# Swapping side chains on a minibinder for PhnL

The target is bacterial PhnL, a subunit of alpha-D-ribose 1-methylphosphonate 5-triphosphate synthase, and the starting design is a 63-residue minibinder. However plausible they look, all structures and binding effects here are computed rather than measured.

Target sequence: MTHESDSADLPTLRVRGVRKHFTLHLRDGRDLPVLHGVDLDAAAGECVALVGASGQGKSTLIKCLYGNYGVDSGSILLRTDGGEIDMARATPQQIIGLRERAIAYVSQFLRAVPRVPAIDVVAERLLQAHPVTADLGQTDAWQAAQEAAREEVAALFERLNLPRALWQLPPATFSGGEQQRVNIARGFILPSDLLLLDEPTASLDAANRRVVIQLIHEAKTRGATVIGIFHDEEVRDAVATRCVTLPAASAELETTR

Starting design: MRIYSDSDLILDYVNWYYQYKNESGDVRKLSDRRYEVRVAGYIYYVIANEFYDDVEVLDIKKA

The two are predicted to dock like this:
Amino acid sequence: MTHESDSADLPTLRVRGVRKHFTLHLRDGRDLPVLHGVDLDAAAGECVALVGASGQGKSTLIKCLYGNYGVDSGSILLRTDGGEIDMARATPQQIIGLRERAIAYVSQFLRAVPRVPAIDVVAERLLQAHPVTADLGQTDAWQAAQEAAREEVAALFERLNLPRALWQLPPATFSGGEQQRVNIARGFILPSDLLLLDEPTASLDAANRRVVIQLIHEAKTRGATVIGIFHDEEVRDAVATRCVTLPAASAELETTR
Amino acid sequence: MRIYSDSDLILDYVNWYYQYKNESGDVRKLSDRRYEVRVAGYIYYVIANEFYDDVEVLDIKKA
């Protein structure tokens, strides 16, 4: 039997030989190697969990995949509906464009503009993704788009058990767990090709951890590629397609640089 | 929890962007989100967002 739709098996993400160090200039320019030749493939619908001891560079890898860190060597090929790009060579403008739709990131800490209501922090993701919204700039059409986006966010906030009293308040005033639910909502509100999760459930109770598990499964079903760090083994085991340990700085990893 | 300062991260990004070989440099914050980087004999102006655990470079211009 022949299947014409097997292209879904092609990797969305191909990481090859990625190395990264930082230089601590206040300490006589001391080098701190962090990534030691990372190879990783991830396909549409996969969730790859990065496992291993703290300090193995898992969060550094996530930030390289997000385009927030440059790499010393290697390649990071990301395949999207807009084509393929090497994140290792992308410009800031290309990376910003990818983040508007193709890449979503739930960091350990909320990344929000001060003084913006929680519902609008999340709704902005939807508004920025639509190419026409920048040109609306105006009253009635833009207001309708904003109200529609807010309705989608409201439904997600209800799933995440965020009290309605908080929706119109800036998240800076929230508890860590409340801020994290806003952070999760922002990451999941818009379907993406690549979803990066850095300990997304660390501040959550059991009920909200279950909601995040459901959100991850929905993303996988829609064909998203998920790369995650999960401290909670039960969450990891519920969502991960497979686990990957990053190379350590051992003698067995001494290769060409 | 941060090993790397905002200046370390910004200098690292400029080194990467211009393909310098980990050149030493000076980073000075000019104002909110705006930095001056002196590296490899040149001056660069960087715009970056600051977060708890990171910076996010938005633009780089050679002076």

The binder's opening loop and first helix gather Tyr4, Leu9 and Asp12 around target Phe22, while binder Trp16 rests by target Gly70 and Ala88. The binder's fourth strand runs past target Lys63, Asn68, Arg99 and Arg111, offering acidic side chains to this positively charged area.

Each mutant is made from, and compared with, the parent sequence, meaning the best design so far. Swaps always refer to binder residues.

## D8T and L11T

Is this pair predicted to enhance affinity, reduce it or leave it alone?

Result: Reduce it, so the parent sequence stays.

Binder Asp8 only grazes target residues 23 to 25, while Leu11 leans on target His25. The mutant has no reliable placement, perhaps because short, branched threonine reaches less far than leucine and suits helices poorly.

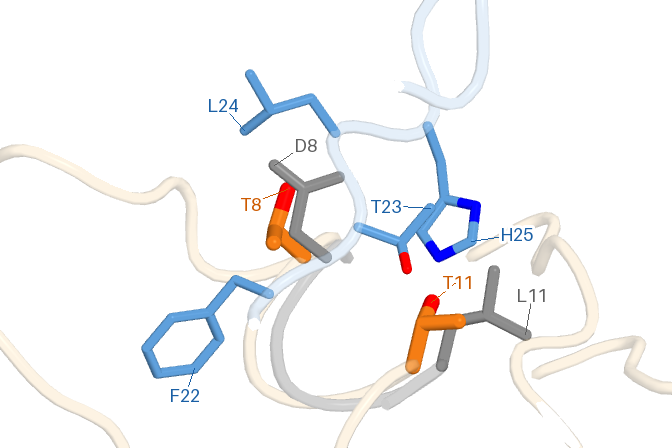
D8T and L11T beside target Thr23, Leu24 and His25, with old side chains gray, new ones orange and target residues blue. Dashes in these pictures mark polar contacts in a single prediction; only those that persist from model to model count as bonds in the text.

## Y4E, D8I and D54S

Is this mutant predicted to improve on the parent sequence?

Result: No, it is a large step backward.

Binder Tyr4 covers target Phe22, Leu24 and Leu32, a greasy patch unlikely to welcome glutamate. Binder Asp54 hydrogen-bonds to target Asn68, and serine may fall short. With the mutant's position uncertain, neither explanation can be confirmed.

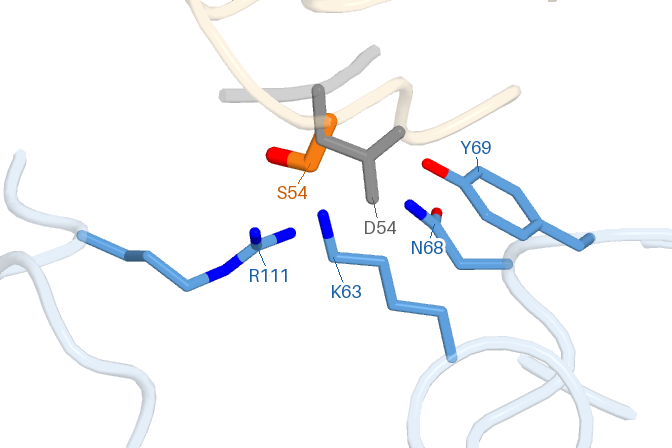
D54S, overlaid on the parent's pose, near target Lys63, Asn68, Tyr69 and Arg111.

## D12E and N22A

Are these swaps neutral for predicted binding?

Result: No, they are detrimental and are dropped.

Binder Asp12 forms a salt bridge with target Lys20, and Asn22 hydrogen-bonds to target His21 and Thr23. No dependable pose emerges: glutamate may hold its charge too far out, and alanine's side chain cannot hydrogen-bond.

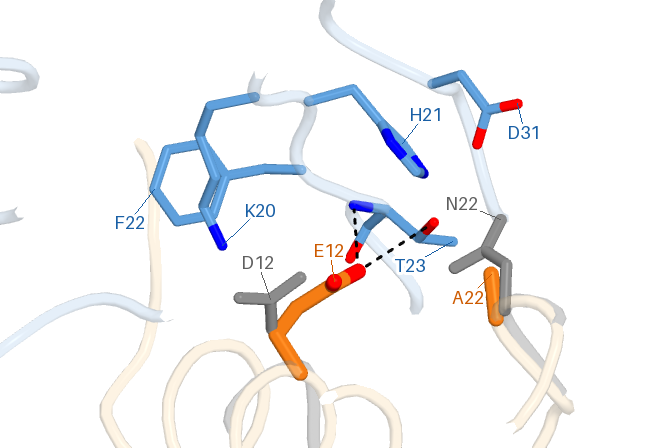
D12E and N22A with target Lys20, His21, Phe22 and Thr23.

## N22Q and L58V

How should this pair be classed: affinity-enhancing, reducing or neutral?

Result: Neutral in the prediction, and the parent sequence is kept.

Binder Gln22 still touches target His21 and hydrogen-bonds to target Thr23, though the bond to His21 goes. Binder Val58 meets target Ile96 as leucine did. Similar chemistry seems to preserve enough of the fit.

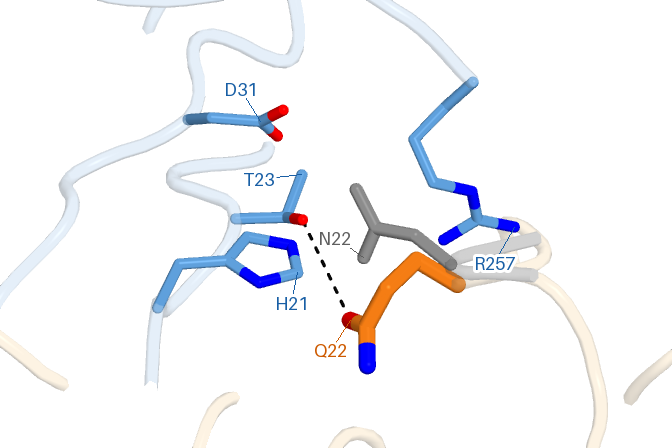
N22Q near target His21 and Thr23.

## Y4W and D54L

Should we expect an improvement from these swaps?

Result: No, the mutant fares far worse.

Tryptophan may crowd the target patch around Phe22 that binder Tyr4 occupies. Leucine at position 54 cannot supply aspartate's hydrogen bond to target Asn68. The mutant settles into no clear arrangement.

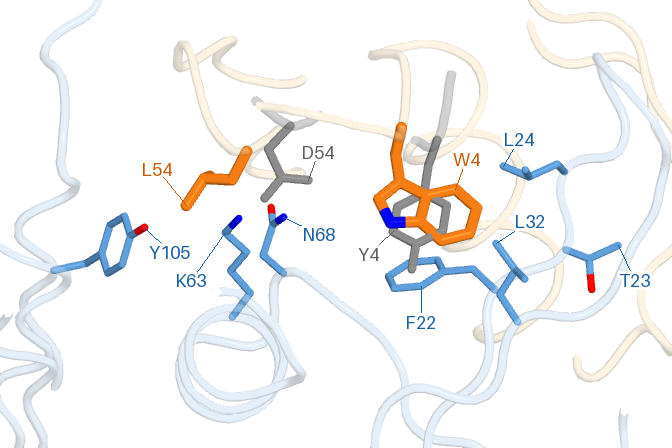
Y4W and D54L with target Phe22, Leu24, Leu32, Lys63 and Asn68.

## I3M, L11Q and D12W

Does modelled binding stay level with this trio?

Result: No, it suffers badly.

Binder Ile3 and Leu11 rest on target Leu24 and His25, respectively. Their replacements cannot be placed with confidence, but D12W is a natural suspect, since a bulky, uncharged ring cannot keep the salt bridge to target Lys20.

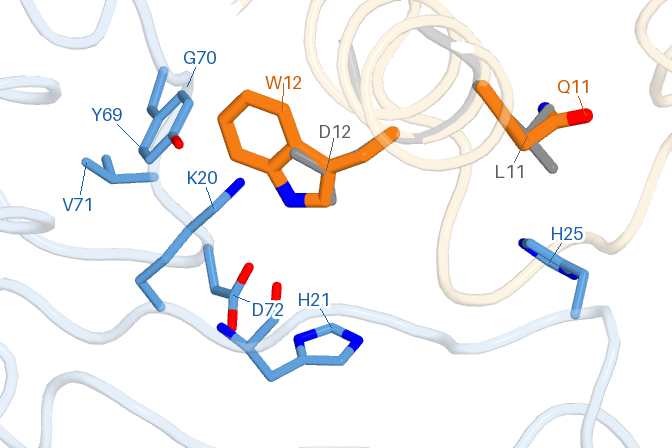
D12W and L11Q, overlaid on the parent's pose, near target Lys20, His25 and Tyr69.

## I3L and F51Y

Does predicted affinity rise, fall or hold?

Result: It rises, and this mutant becomes the parent sequence.

Binder residue 3 shifts from target Leu24 to Gln56. Binder Tyr51 lies against target Arg111 as phenylalanine did, adding a hydroxyl that may suit the polar surroundings. Either swap could be responsible.

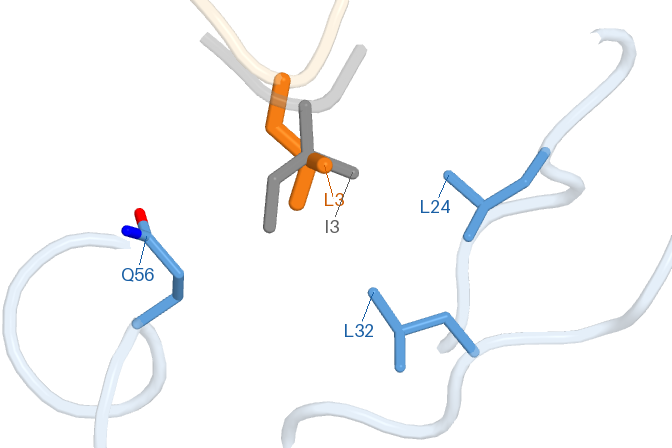
I3L among target Leu24, Leu32 and Gln56.

## N22L and D59Y

Is this pair a predicted advance on the new parent sequence?

Result: No, it is a major setback.

Binder Asn22 hydrogen-bonds to target His21, and Asp59 to target Gln93. Leucine has no polar group and tyrosine is much larger than aspartate, which may explain why no convincing complex appears.

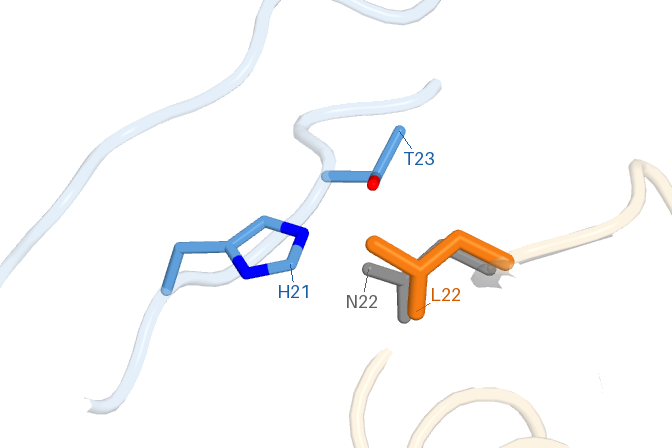
N22L beside target His21 and Thr23.

## D12S and Y52F

Is this a neutral change as far as computed binding goes?

Result: No, it is strongly detrimental.

Serine removes the charge that binder Asp12 offers target Lys20. Phenylalanine strips the hydroxyl from binder Tyr52, which sits on target Phe109. The mutant's pose is uncertain, and either loss could matter.

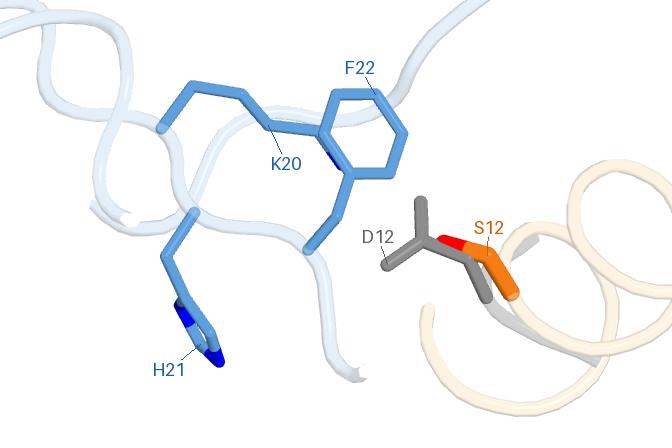
D12S beside target Lys20, His21 and Phe22.

## D53I and D54I

Which category fits these swaps: enhancing, reducing or neutral?

Result: Sharply affinity-reducing, by prediction.

In the parent, binder Asp53 touches target Phe109 and bonds through its backbone to target Lys63. Binder Asp54 hydrogen-bonds to target Asn68 and pairs with target Arg111. The mutant lacks a trustworthy pose, plausibly because isoleucines offer this basic surface no opposite charge.

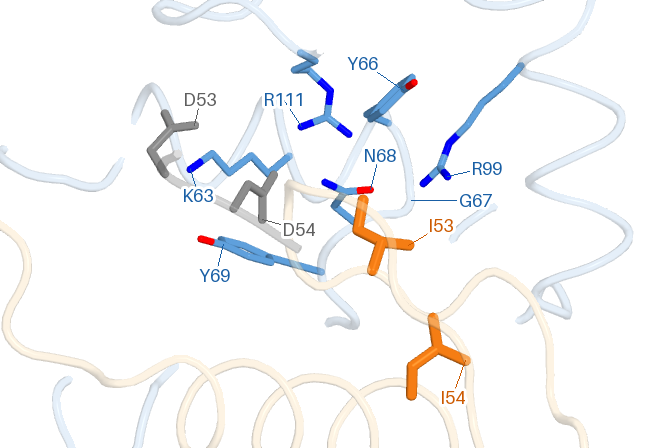
D53I and D54I, overlaid on the parent's pose, near target Lys63, Asn68, Arg99 and Arg111.

## L9F and Y52F

Is this mutant expected to beat the parent sequence?

Result: No, it falls far behind.

Binder Leu9 nestles against target Phe22 and Tyr69, where a rigid ring may not fit. However, there is no firm pose to inspect, and Y52F again removes a hydroxyl near target Phe109, so the cause stays open.

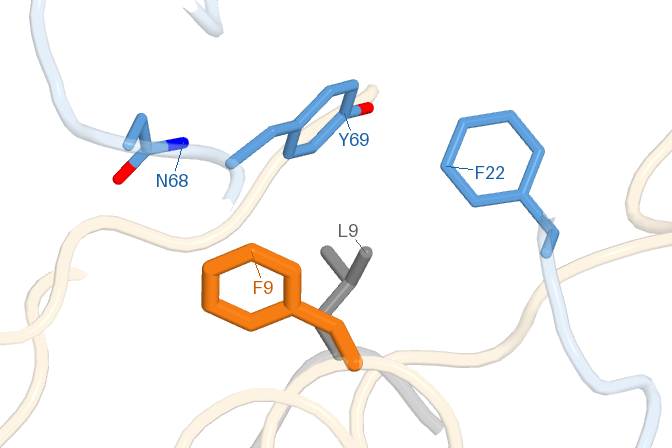
L9F with target Phe22, Asn68 and Tyr69.

## R33W and D54A

Is predicted binding indifferent to this pair?

Result: No, it is much worse.

Binder Arg33 has no consistent contact with the target, so suspicion falls on Ala54, which cannot keep aspartate's polar links to target Asn68 and Arg111. The mutant cannot be positioned reliably, and R33W might also disturb the binder's fold.

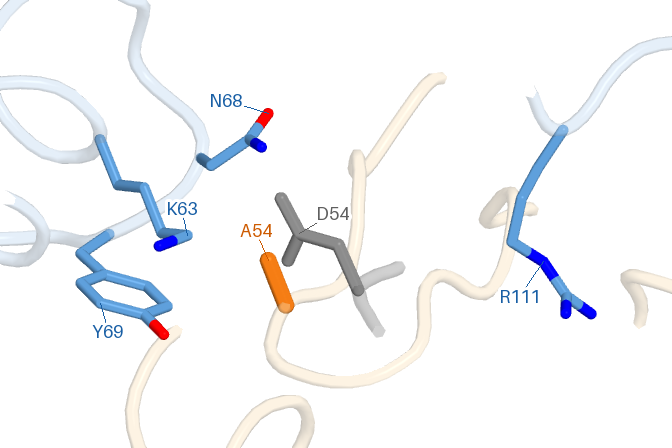
D54A near target Lys63, Asn68, Tyr69 and Arg111.

## L3I, Y4I and Y13L

Do these swaps raise, lower or preserve modelled affinity?

Result: They lower it greatly, and the parent sequence stands.

L3I restores the original residue near target Gln56. The others remove rings that lie on the target: binder Tyr4 on Phe22 and Leu24, and binder Tyr13 on Asn68 and Pro92. Smaller side chains may cover too little surface to define a pose.

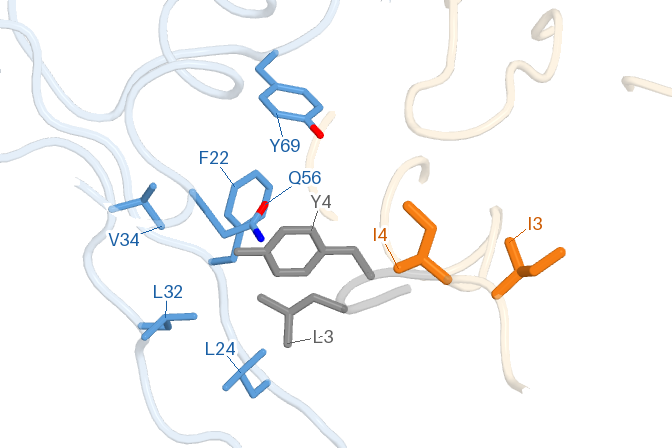
L3I and Y4I, overlaid on the parent's pose, near target Phe22, Leu24 and Gln56.

## D8E and Y52E

Is this pair predicted to be an improvement?

Result: Yes, and both swaps join the parent sequence.

Binder Asp8 only brushed target His25, but the longer Glu8 lies against target Leu26 and forms a salt bridge with target Arg27. Binder Glu52 keeps tyrosine's contact with target Phe109.

Elsewhere, binder Leu11 gains contact with target Leu26, and backbone hydrogen bonds link binder Leu3 to target Arg27 and binder Asn22 to target His25, although Asn22 stops packing against target His21. A fuller grip on this target loop is a plausible explanation, but Glu52 may contribute too.

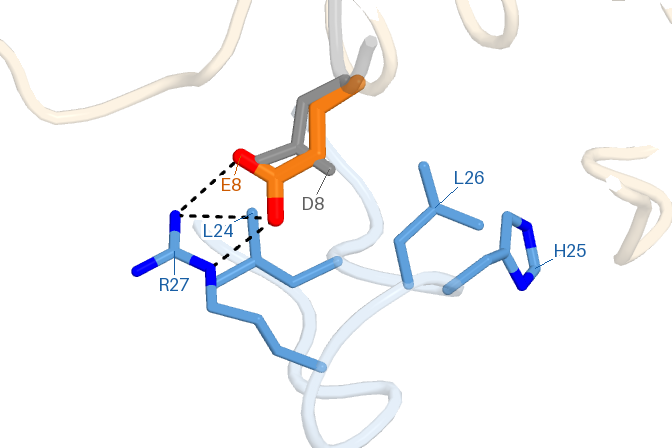
D8E beside target Leu24, His25, Leu26 and Arg27.

## Y18A, S24P and Y42K

Is this trio neutral for predicted binding?

Result: No, it is beneficial, and all three swaps are kept.

Binder Pro24 touches target His25 as serine did, and binder positions 18 and 42 make no lasting target contact before or after. Packing is lost between binder Tyr4 and target Leu32, and between binder Glu56 and target Asn68. The contacts do not explain the gain, though proline might stiffen its loop.

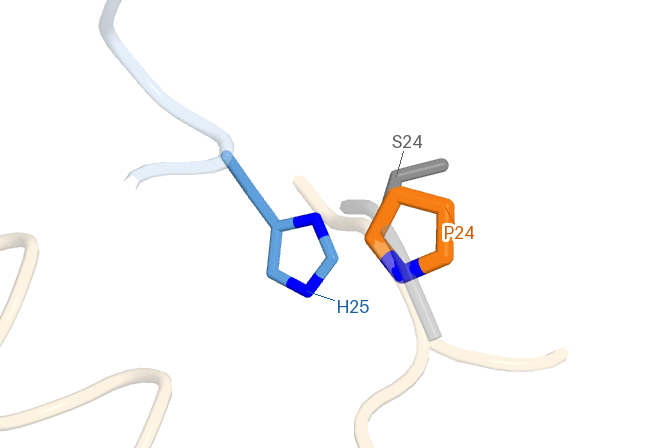
S24P next to target His25.

## The final design

The last mutant is the best overall and is predicted to be far better than the start, with a confidently modelled interface. It carries I3L, D8E, Y18A, S24P, Y42K, F51Y and Y52E.

Final sequence: MRLYSDSELILDYVNWYAQYKNEPGDVRKLSDRRYEVRVAGKIYYVIANEYEDDVEVLDIKKA

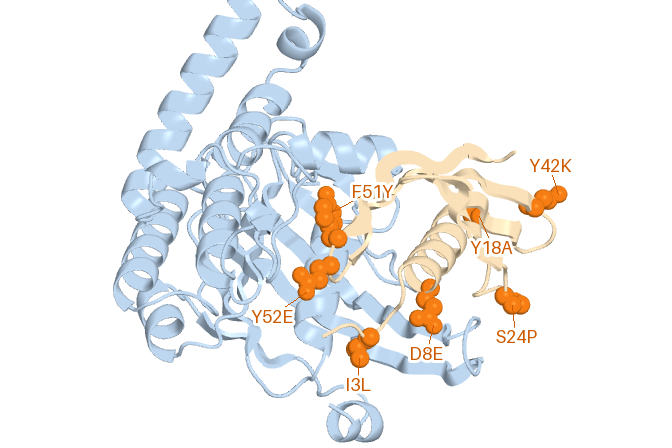
The final complex, with the target pale blue, the binder pale orange and side chains that differ from the start as orange spheres.

## What PhnL wants from a binder

Since swaps always came in groups, preferences at single positions are inferences. Around target Phe22, the predictions favor closely fitted hydrophobic side chains, namely binder Tyr4 and Leu9. Polar partners flank them: binder Asp12 for target Lys20, Asn22 for target His21, and a long acid at position 8 for target Arg27. Binder Leu11, Tyr13 and the untested Trp16 extend the packing.

At target Lys63, Arg99 and Arg111, the predictions favor acids: binder Asp54 and the untested Glu56. Every mutant that replaces Asp54 fares far worse. Binder position 52, by contrast, need not be aromatic, and position 58 accepts leucine or valine.

The changes to avoid, by these predictions, are removing the charge at binder positions 12 and 54, making position 22 nonpolar, and resizing the side chains that meet target Phe22.